# Designing a minibinder for an AAA+ protein from Indibacter alkaliphilus

The target is an AAA+ superfamily protein from *Indibacter alkaliphilus*.

Target sequence: MKIHFARGAVFENLILTEILKNELNQGQKPNVYYWRDNHQNVVDIIQEKNSKLIAYEIKSSETYHLDFLKGLKYIKKLAPDTTLKLIYAGELYQEREGIQIRNWKNLE

Starting binder: MSEGTRAIYRLVRAGRAARREIRRRYGEDAPVRVYLDPSDDTVRTMAVVDGGVVYRADSLEAADRLAEELEA

Structure prediction before any mutation:
Amino acid sequence: MKIHFARGAVFENLILTEILKNELNQGQKPNVYYWRDNHQNVVDIIQEKNSKLIAYEIKSSETYHLDFLKGLKYIKKLAPDTTLKLIYAGELYQEREGIQIRNWKNLE
Amino acid sequence: MSEGTRAIYRLVRAGRAARREIRRRYGEDAPVRVYLDPSDDTVRTMAVVDGGVVYRADSLEAADRLAEELEA
Repeated sequence: MKIHFARGAVFENLILTEILKNELNQGQKPNVYYWRDNHQNVVDIIQEKNSKLIAYEIKSSETYHLDFLKGLKYIKKLAPDTTLKLIYAGELYQEREGIQIRNWKNLE
Repeated sequence: MSEGTRAIYRLVRAGRAARREIRRRYGEDAPVRVYLDPSDDTVRTMAVVDGGVVYRADSLEAADRLAEELEA
């Protein structure tokens, strides 16, 4: 598999697989939902875990861009109690504007 | 809890019930995806199998009714 030719779809599938794997390994049924918005604001996955909502935006880029947070900022306004995670291929491990930024190998 | 967060939970409840019912009727391996749109002008849950919508709720009230019907 050549990462850079199908990176977006492969990367997103890897992340979804890791989330589902963690739920199965913990004996929990997957509570994953997809955001399909008729607007410009899109996040990839909503997860319900331990009675809390977690929204994930997944980007295949190794370089952080400010526009990666657009969809999560929309969720932040709509549902401020939701945990917000940007998952990407770069090495930042920090929180910006209430959004946790993580490498895909370190989702927690 | 904010109204927006509560709205998402209402949509999730409907989607969870729909997924459970699809798997009961079509098997645990049914390729179901549940889509949420909690946008203020498009409020809906859709449960989809192979690109076909099997369950749909187009309001928070419809989501509550769908959940109640399927949970019964």

Nothing here was tested in the lab: every structure and every effect on binding is a model's prediction.

## L36Y

Binder Leu36, in the first strand, rests against target Tyr33 and makes backbone hydrogen bonds with target Tyr34 and Arg36. How would a candidate with L36Y fare against the starting design?

Likely far worse. The model finds no convincing way to dock it, so the starting design stays. Tyrosine may be too bulky to fit where the binder and target strands pair.

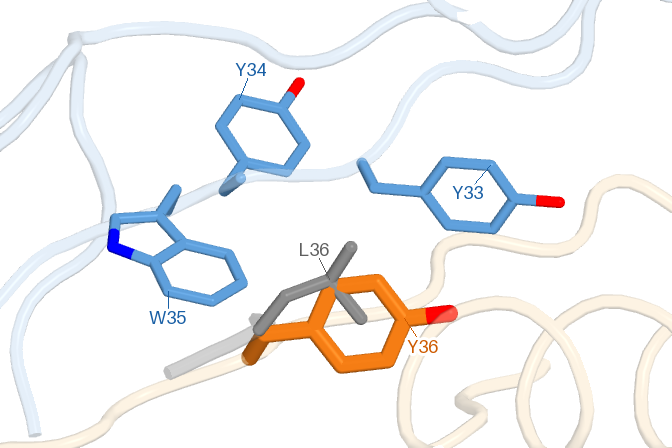
L36Y near target Tyr33, Tyr34 and Trp35, with the old side chain in gray, the new one in orange and target residues in blue. The close-ups each come from a single predicted structure, whose polar contacts are dashed; the description keeps to bonds found in a majority of the models.

## P38L

Further along that strand, binder Pro38 lies against target Trp35 and Leu78. Does P38L send binding up, down or nowhere?

Up, the model predicts, making this the best design so far. Leu38 keeps both contacts and adds a backbone hydrogen bond to target Tyr74, while binder Leu36 now reaches target Trp35. Leucine probably suits this greasy patch, and it has the backbone NH that proline lacks.

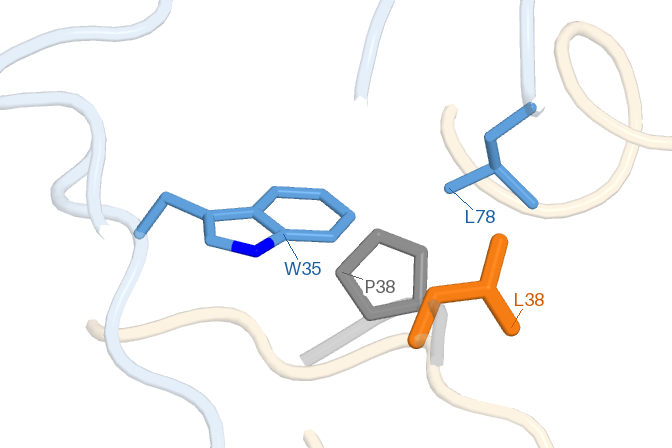
P38L beside target Trp35 and Leu78.

## R16I/L38P

Binder Arg16, in the first helix, forms a salt bridge with target Glu48, and binder Leu38 touches target Trp35, Leu78 and Tyr74. True or false: R16I/L38P would outperform the best design so far.

False: it is predicted to do far worse, with no reliable bound structure. It removes a charge pair and undoes the previous gain at once, so this candidate alone cannot apportion the blame.

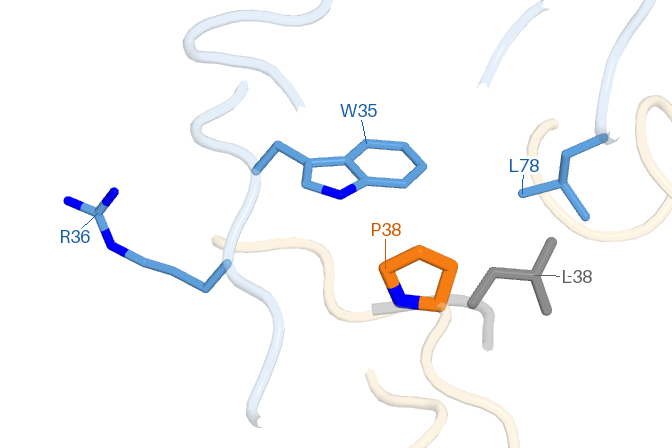
The L38P change of this pair, with target Trp35, Arg36 and Leu78.

## R16I

This candidate replaces only binder Arg16, the partner of target Glu48. Is binding lower or higher after R16I?

Much lower, by the model's estimate. Ile16 merely grazes target Tyr33, and binder Leu36 loses touch with target Trp35. A short, uncharged side chain cannot pair with the glutamate, which probably explains the drop. This change is damaging even with binder Leu38 in place.

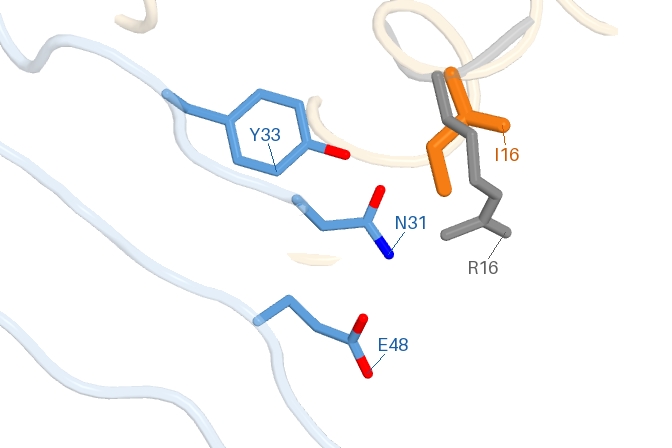
R16I near target Asn31, Tyr33 and Glu48.

## R19T

One helical turn on, binder Arg19 hydrogen-bonds to the backbone of target Val32. Would R19T leave binding unaffected?

No, predicted binding drops. Thr19 makes no lasting contact with the target. Threonine can form hydrogen bonds, but it is probably too short to span the gap from the helix to the target's strand.

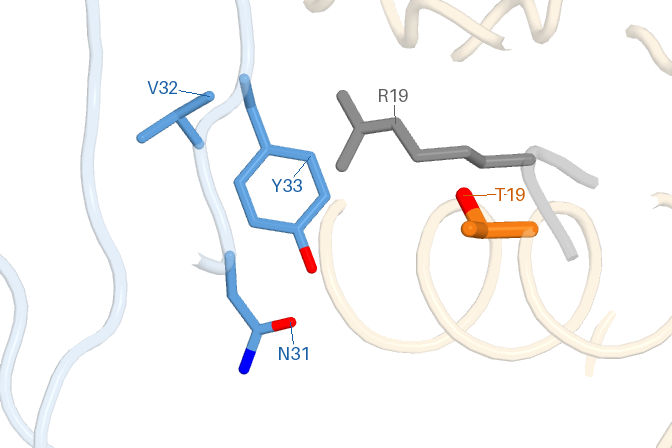
R19T near target Asn31, Val32 and Tyr33.

## L38I

Binder Leu38 sits against target Trp35 and Leu78, with a backbone hydrogen bond to target Tyr74. Should L38I bind worse than the best design so far?

No, it is expected to bind about as well, and leucine stays. Ile38 keeps the same contacts, and binder Ser39 gains hydrogen bonds to target Asn38 without evident benefit. The patch seems to accept either branched hydrophobic side chain.

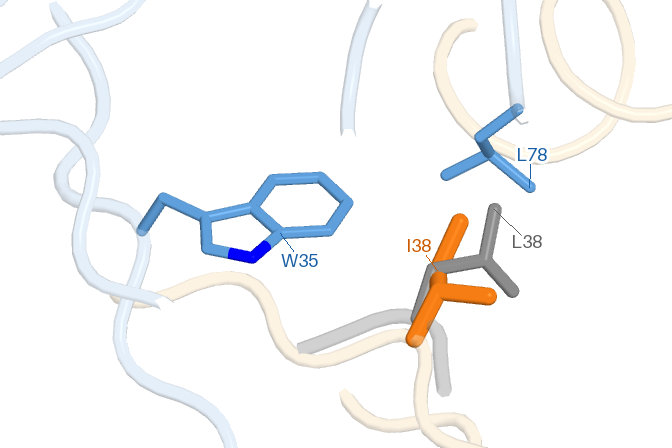
L38I beside target Trp35 and Leu78.

## Y9R

In the first helix, binder Tyr9 leans on target Glu48 and Leu53 and hydrogen-bonds to the backbone of target Ser51. How would Y9R compare with the best design so far?

Likely on par, so it is not adopted. Arg9 keeps the bond to Ser51 and forms a salt bridge with Glu48, but it leaves Leu53, and binder Leu36 slips off target Trp35. The new charge pair may just offset the lost packing.

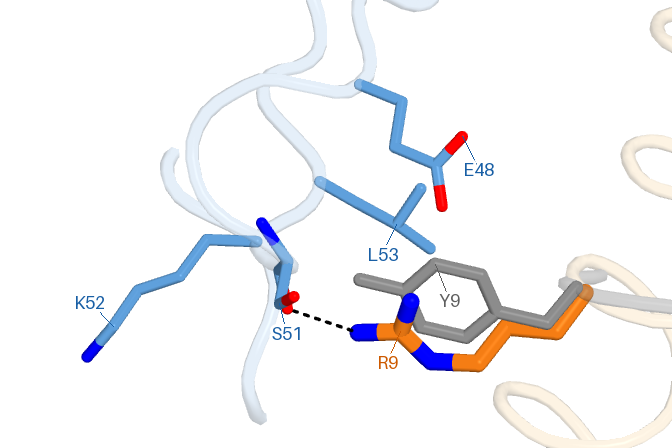
Y9R among target Glu48, Ser51, Lys52 and Leu53.

## I8P/Y9R

Binder Ile8 nestles against target Trp35 and Leu53, next to binder Tyr9 and its contacts with target Glu48, Ser51 and Leu53. Up, down or flat for I8P/Y9R?

Sharply down in the prediction. Pro8 touches target Trp35, Leu78 and Ala79, while Arg9 lies on target Leu53 and pairs with target Asp81. Binder Leu38 loses its bond to target Tyr74. Since Y9R alone was neutral, suspicion falls on the proline, alone or in combination, which probably distorts the helix.

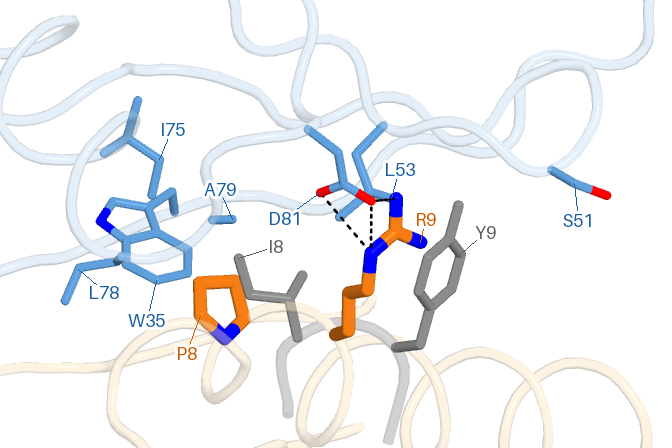
I8P and Y9R with target Trp35, Ser51, Leu53, Ile75, Leu78, Ala79 and Asp81.

## D37E

Binder Asp37, in the first strand, touches target Arg36 and sits close to the like charge of target Asp37. True or false: D37E would beat the best design so far.

False: the model has them tied, and the change is left out. Glu37 touches both target residues without the close approach of like charges. Either that repulsion costs little, or keeping an acid here limits the relief.

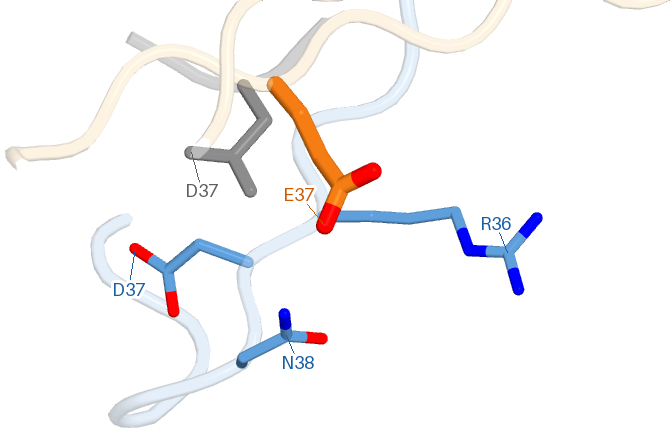
D37E beside target Arg36, Asp37 and Asn38.

## V34F

Binder Val34, also in the first strand, contacts target Tyr33 and pairs through its backbone with target Tyr34. Does V34F lower binding or raise it?

The model says it lowers it. Phe34 keeps both interactions, but contacts shift around it. Some appear along the first helix, while binder Ile8 loses target Trp35 and binder Arg19 loses target Val32. The larger ring may nudge the helix out of its preferred position.

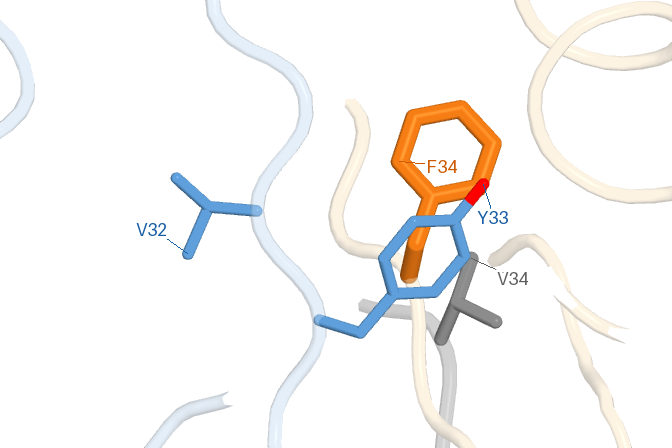
V34F beside target Val32 and Tyr33.

## L36N

Binder Leu36 now touches both Tyr33 and Trp35 of the target, besides pairing with the target's backbone. Is binding indifferent to L36N?

No, it is predicted to fall steeply, and no trustworthy complex emerges. Asparagine is close to leucine in size but polar, and likely a poor match for these aromatic rings. Together with L36Y, this suggests that both size and hydrophobic character matter.

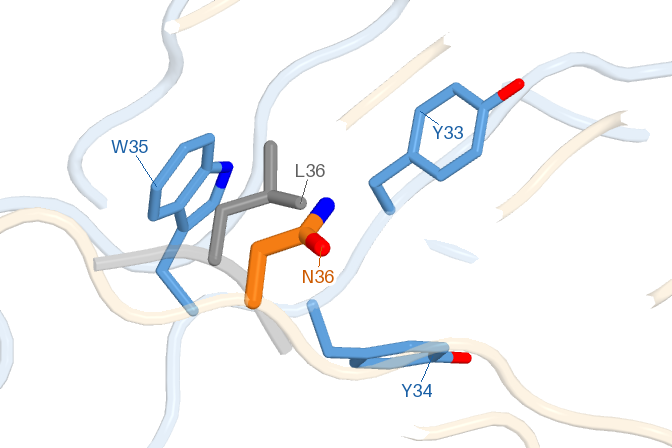
L36N near target Tyr33, Tyr34 and Trp35.

## R33W

In the first strand, binder Arg33 lies against target Tyr34. Should we expect R33W to bind worse than the best design so far?

Yes, the prediction is worse. Trp33 still touches Tyr34, binder Thr5 gains target Ala79, and binder Leu36 loses target Trp35. These contacts do not clearly explain the result, since Y9R lost that same Trp35 contact and tied.

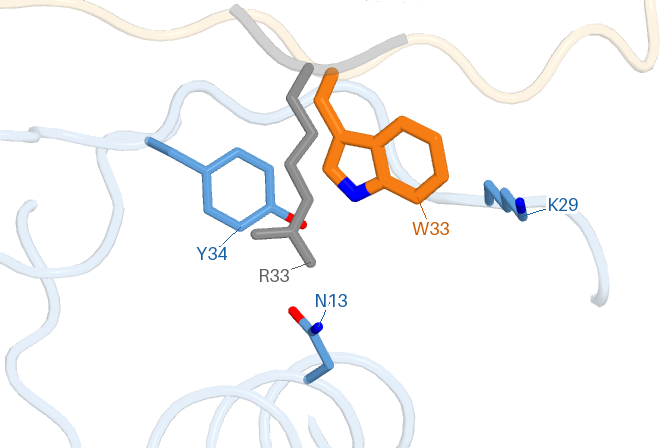
R33W with target Asn13, Lys29 and Tyr34.

## R16K

Back in the first helix, binder Arg16 holds its salt bridge with target Glu48. How would the binder fare with R16K?

Likely just as well, and arginine is retained. Lys16 makes the same salt bridge. Set beside the isoleucine result, this suggests that the position needs a long, positively charged side chain, and that either basic residue will do.

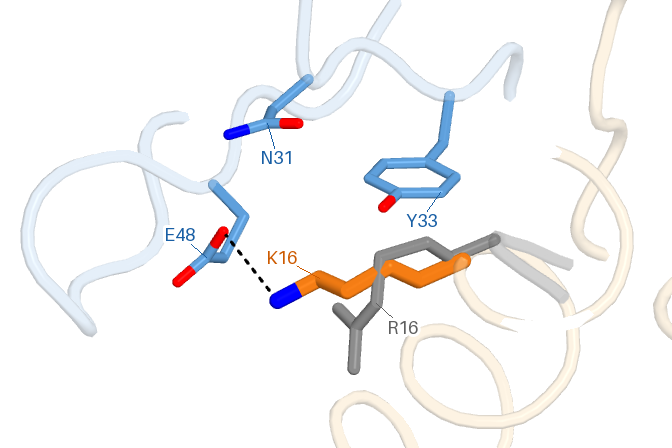
R16K near target Asn31, Tyr33 and Glu48.

## Y9F/S39D

Binder Tyr9 contacts target Glu48, Ser51 and Leu53, while binder Ser39, in the first strand, only brushes target Asn38, His39 and Tyr74. Does Y9F/S39D move binding up, move it down or leave it flat?

Flat, as modelled, so neither change is kept. Phe9 gives up the hydrogen bond and rests on target Ser51, Lys52 and Leu53, and Asp39 stays peripheral. Binder Val12 gains target Glu48, while binder Arg16 loses its salt bridge. Gains may be balancing losses, or the bridge may be only part of what Arg16 offers.

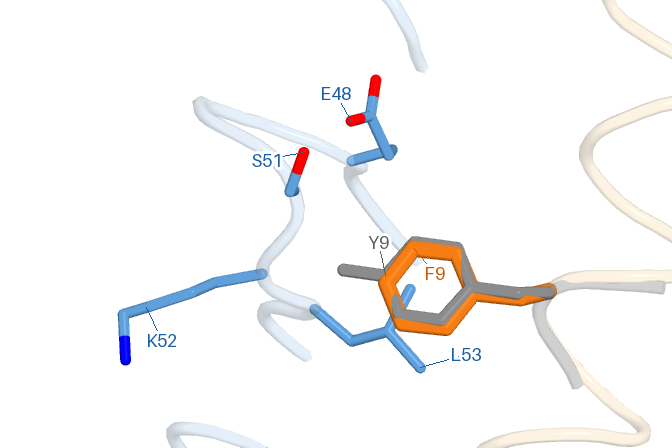
The Y9F change of this pair, among target Glu48, Ser51, Lys52 and Leu53.

## Y9L

Here the only residue changed is binder Tyr9, which touches target Glu48 and Leu53 and bonds to the backbone of target Ser51. True or false: Y9L would outperform the best design so far.

True, according to the model, and it becomes the best design so far. Leu9 sits against Ser51 and Leu53 with no hydrogen bond. Binder Thr5 now reaches target Leu53, binder Val12 reaches target Glu48, and binder Arg19 reaches target Tyr33. A hydrophobic side chain more compact than tyrosine, phenylalanine or arginine probably lets the helix settle closer.

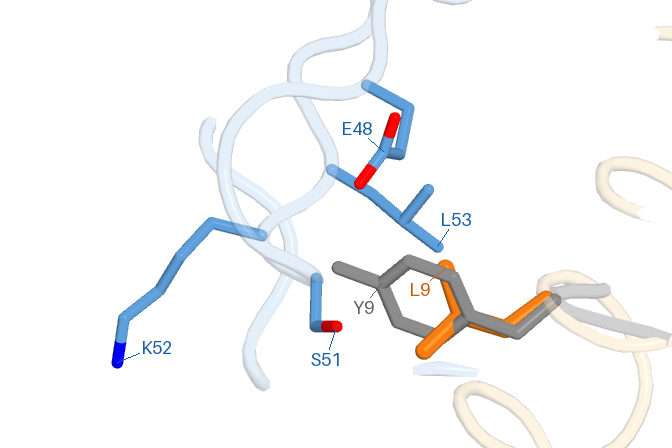
Y9L among target Glu48, Ser51, Lys52 and Leu53.

## E28A

Binder Glu28, in a loop, makes a salt bridge with target Lys29. Is binding higher or lower with E28A?

Neither: the prediction is essentially the same, and glutamate stays. Ala28 hardly touches Lys29, and binder Ser39 loses contact with target Asp37. A salt bridge on a loop may be too mobile or too exposed to water to contribute much.

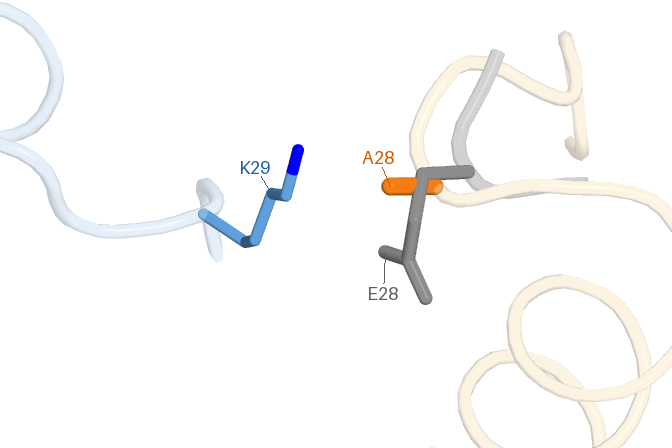
E28A beside target Lys29.

## L36A

Binder Leu36 packs against target Tyr33 and Trp35 and shares backbone hydrogen bonds with target Tyr34 and Arg36. Would binding be unchanged by L36A?

No, the model predicts a large drop. Ala36 holds on to Trp35 and the Tyr34 pairing but loses Tyr33 and the bond to Arg36. Alanine probably leaves a gap. Larger, polar and smaller replacements have now all fared much worse than leucine.

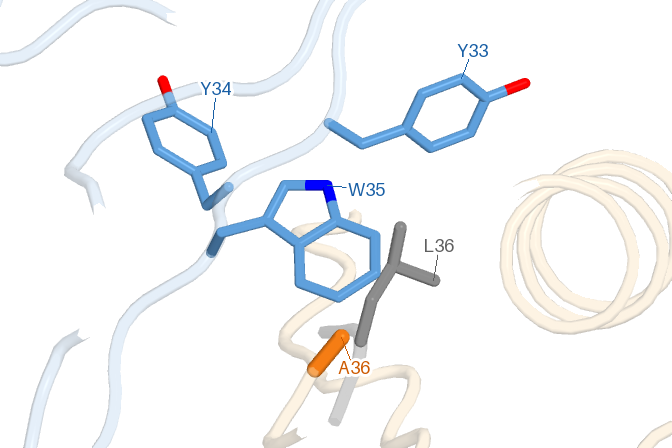
L36A near target Tyr33, Tyr34 and Trp35.

## D37G/T42Y

Binder Asp37 touches target Arg36 and the like-charged target Asp37. Binder Thr42, in the second strand, hydrogen-bonds to target Asn38. Should D37G/T42Y bind worse than the best design so far?

No, it is expected to bind better, and both changes are carried forward. Gly37 makes only glancing contact, while Tyr42 lies against target Asp37 and Asn38. Binder Ile8 also gains target Leu78. Removing the acid may ease repulsion, and the ring may add useful surface, but neither change was tried alone, so the credit cannot be divided.

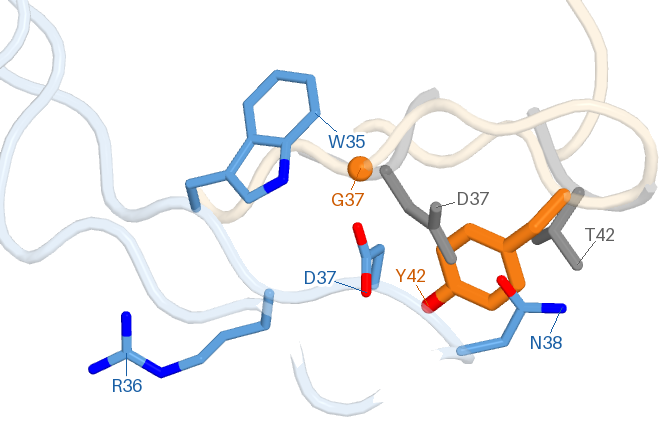
D37G and T42Y with target Trp35, Arg36, Asp37 and Asn38.

## V34W

Binder Val34 sits against target Tyr33, its backbone paired with target Tyr34. How would V34W measure up against the best design so far?

Likely worse. Trp34 keeps those contacts, and hydrogen bonds appear from binder Val12 and Arg16 to target Tyr33 and from binder Arg33 to target Tyr34. However, binder Ile8 loses target Leu78. As with phenylalanine, a big ring may disturb how the helix sits, at a cost the extra bonds do not repay.

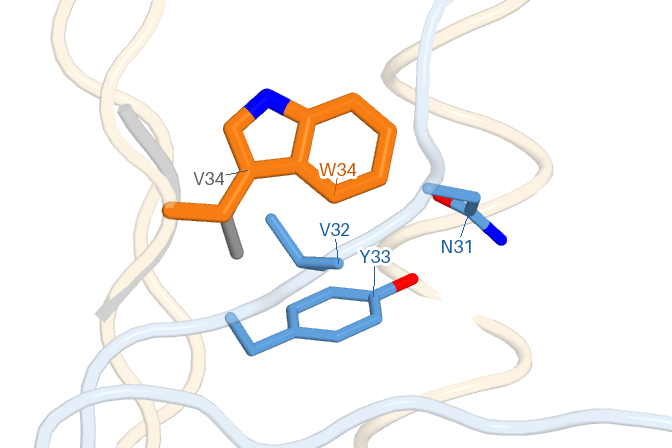
V34W near target Asn31, Val32 and Tyr33.

## The final design

The best design overall carries Y9L/D37G/P38L/T42Y. It is predicted to bind far better than the starting design, and the model is confident in its interface.

Final binder: MSEGTRAILRLVRAGRAARREIRRRYGEDAPVRVYLGLSDDYVRTMAVVDGGVVYRADSLEAADRLAEELEA

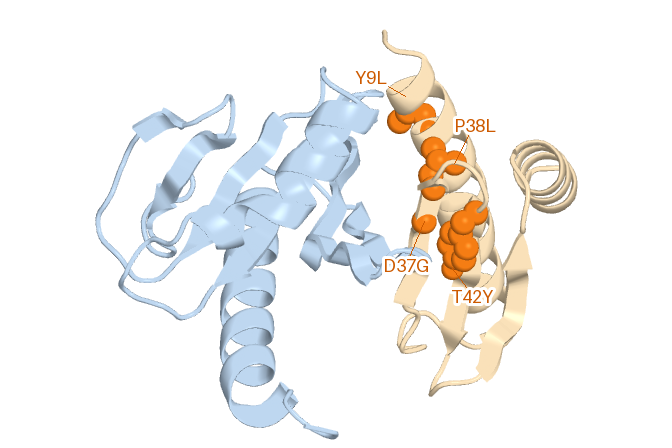
The final complex, with the target in pale blue, the binder in pale orange and the side chains that differ from the start as orange spheres.

## What this target wants from a binder

The predictions favor a binder whose first strand pairs with the target's backbone at Tyr34 and Arg36, with well-sized hydrophobic side chains along it. Binder position 36 is the most demanding, preferring leucine against target Tyr33 and Trp35. Valine suits binder position 34, leucine or isoleucine suits 38 beside target Trp35 and Leu78, and arginine does better than tryptophan at 33. Glycine at binder position 37 and tyrosine at 42 are favored as a pair, near target Asp37 and Asn38.

On the binder's first helix, the predictions favor keeping Ile8 and placing leucine at 9, both against target Leu53. They also favor arginine or lysine at 16 for target Glu48, and the long reach of arginine at 19 for the backbone of target Val32. The binder's loop salt bridge to target Lys29 appears optional.

The changes to avoid in the binder, as modelled, are proline at 38 and probably at 8, aromatic rings at 34, short uncharged residues at 16 and 19, and larger, smaller or polar substitutes for Leu36.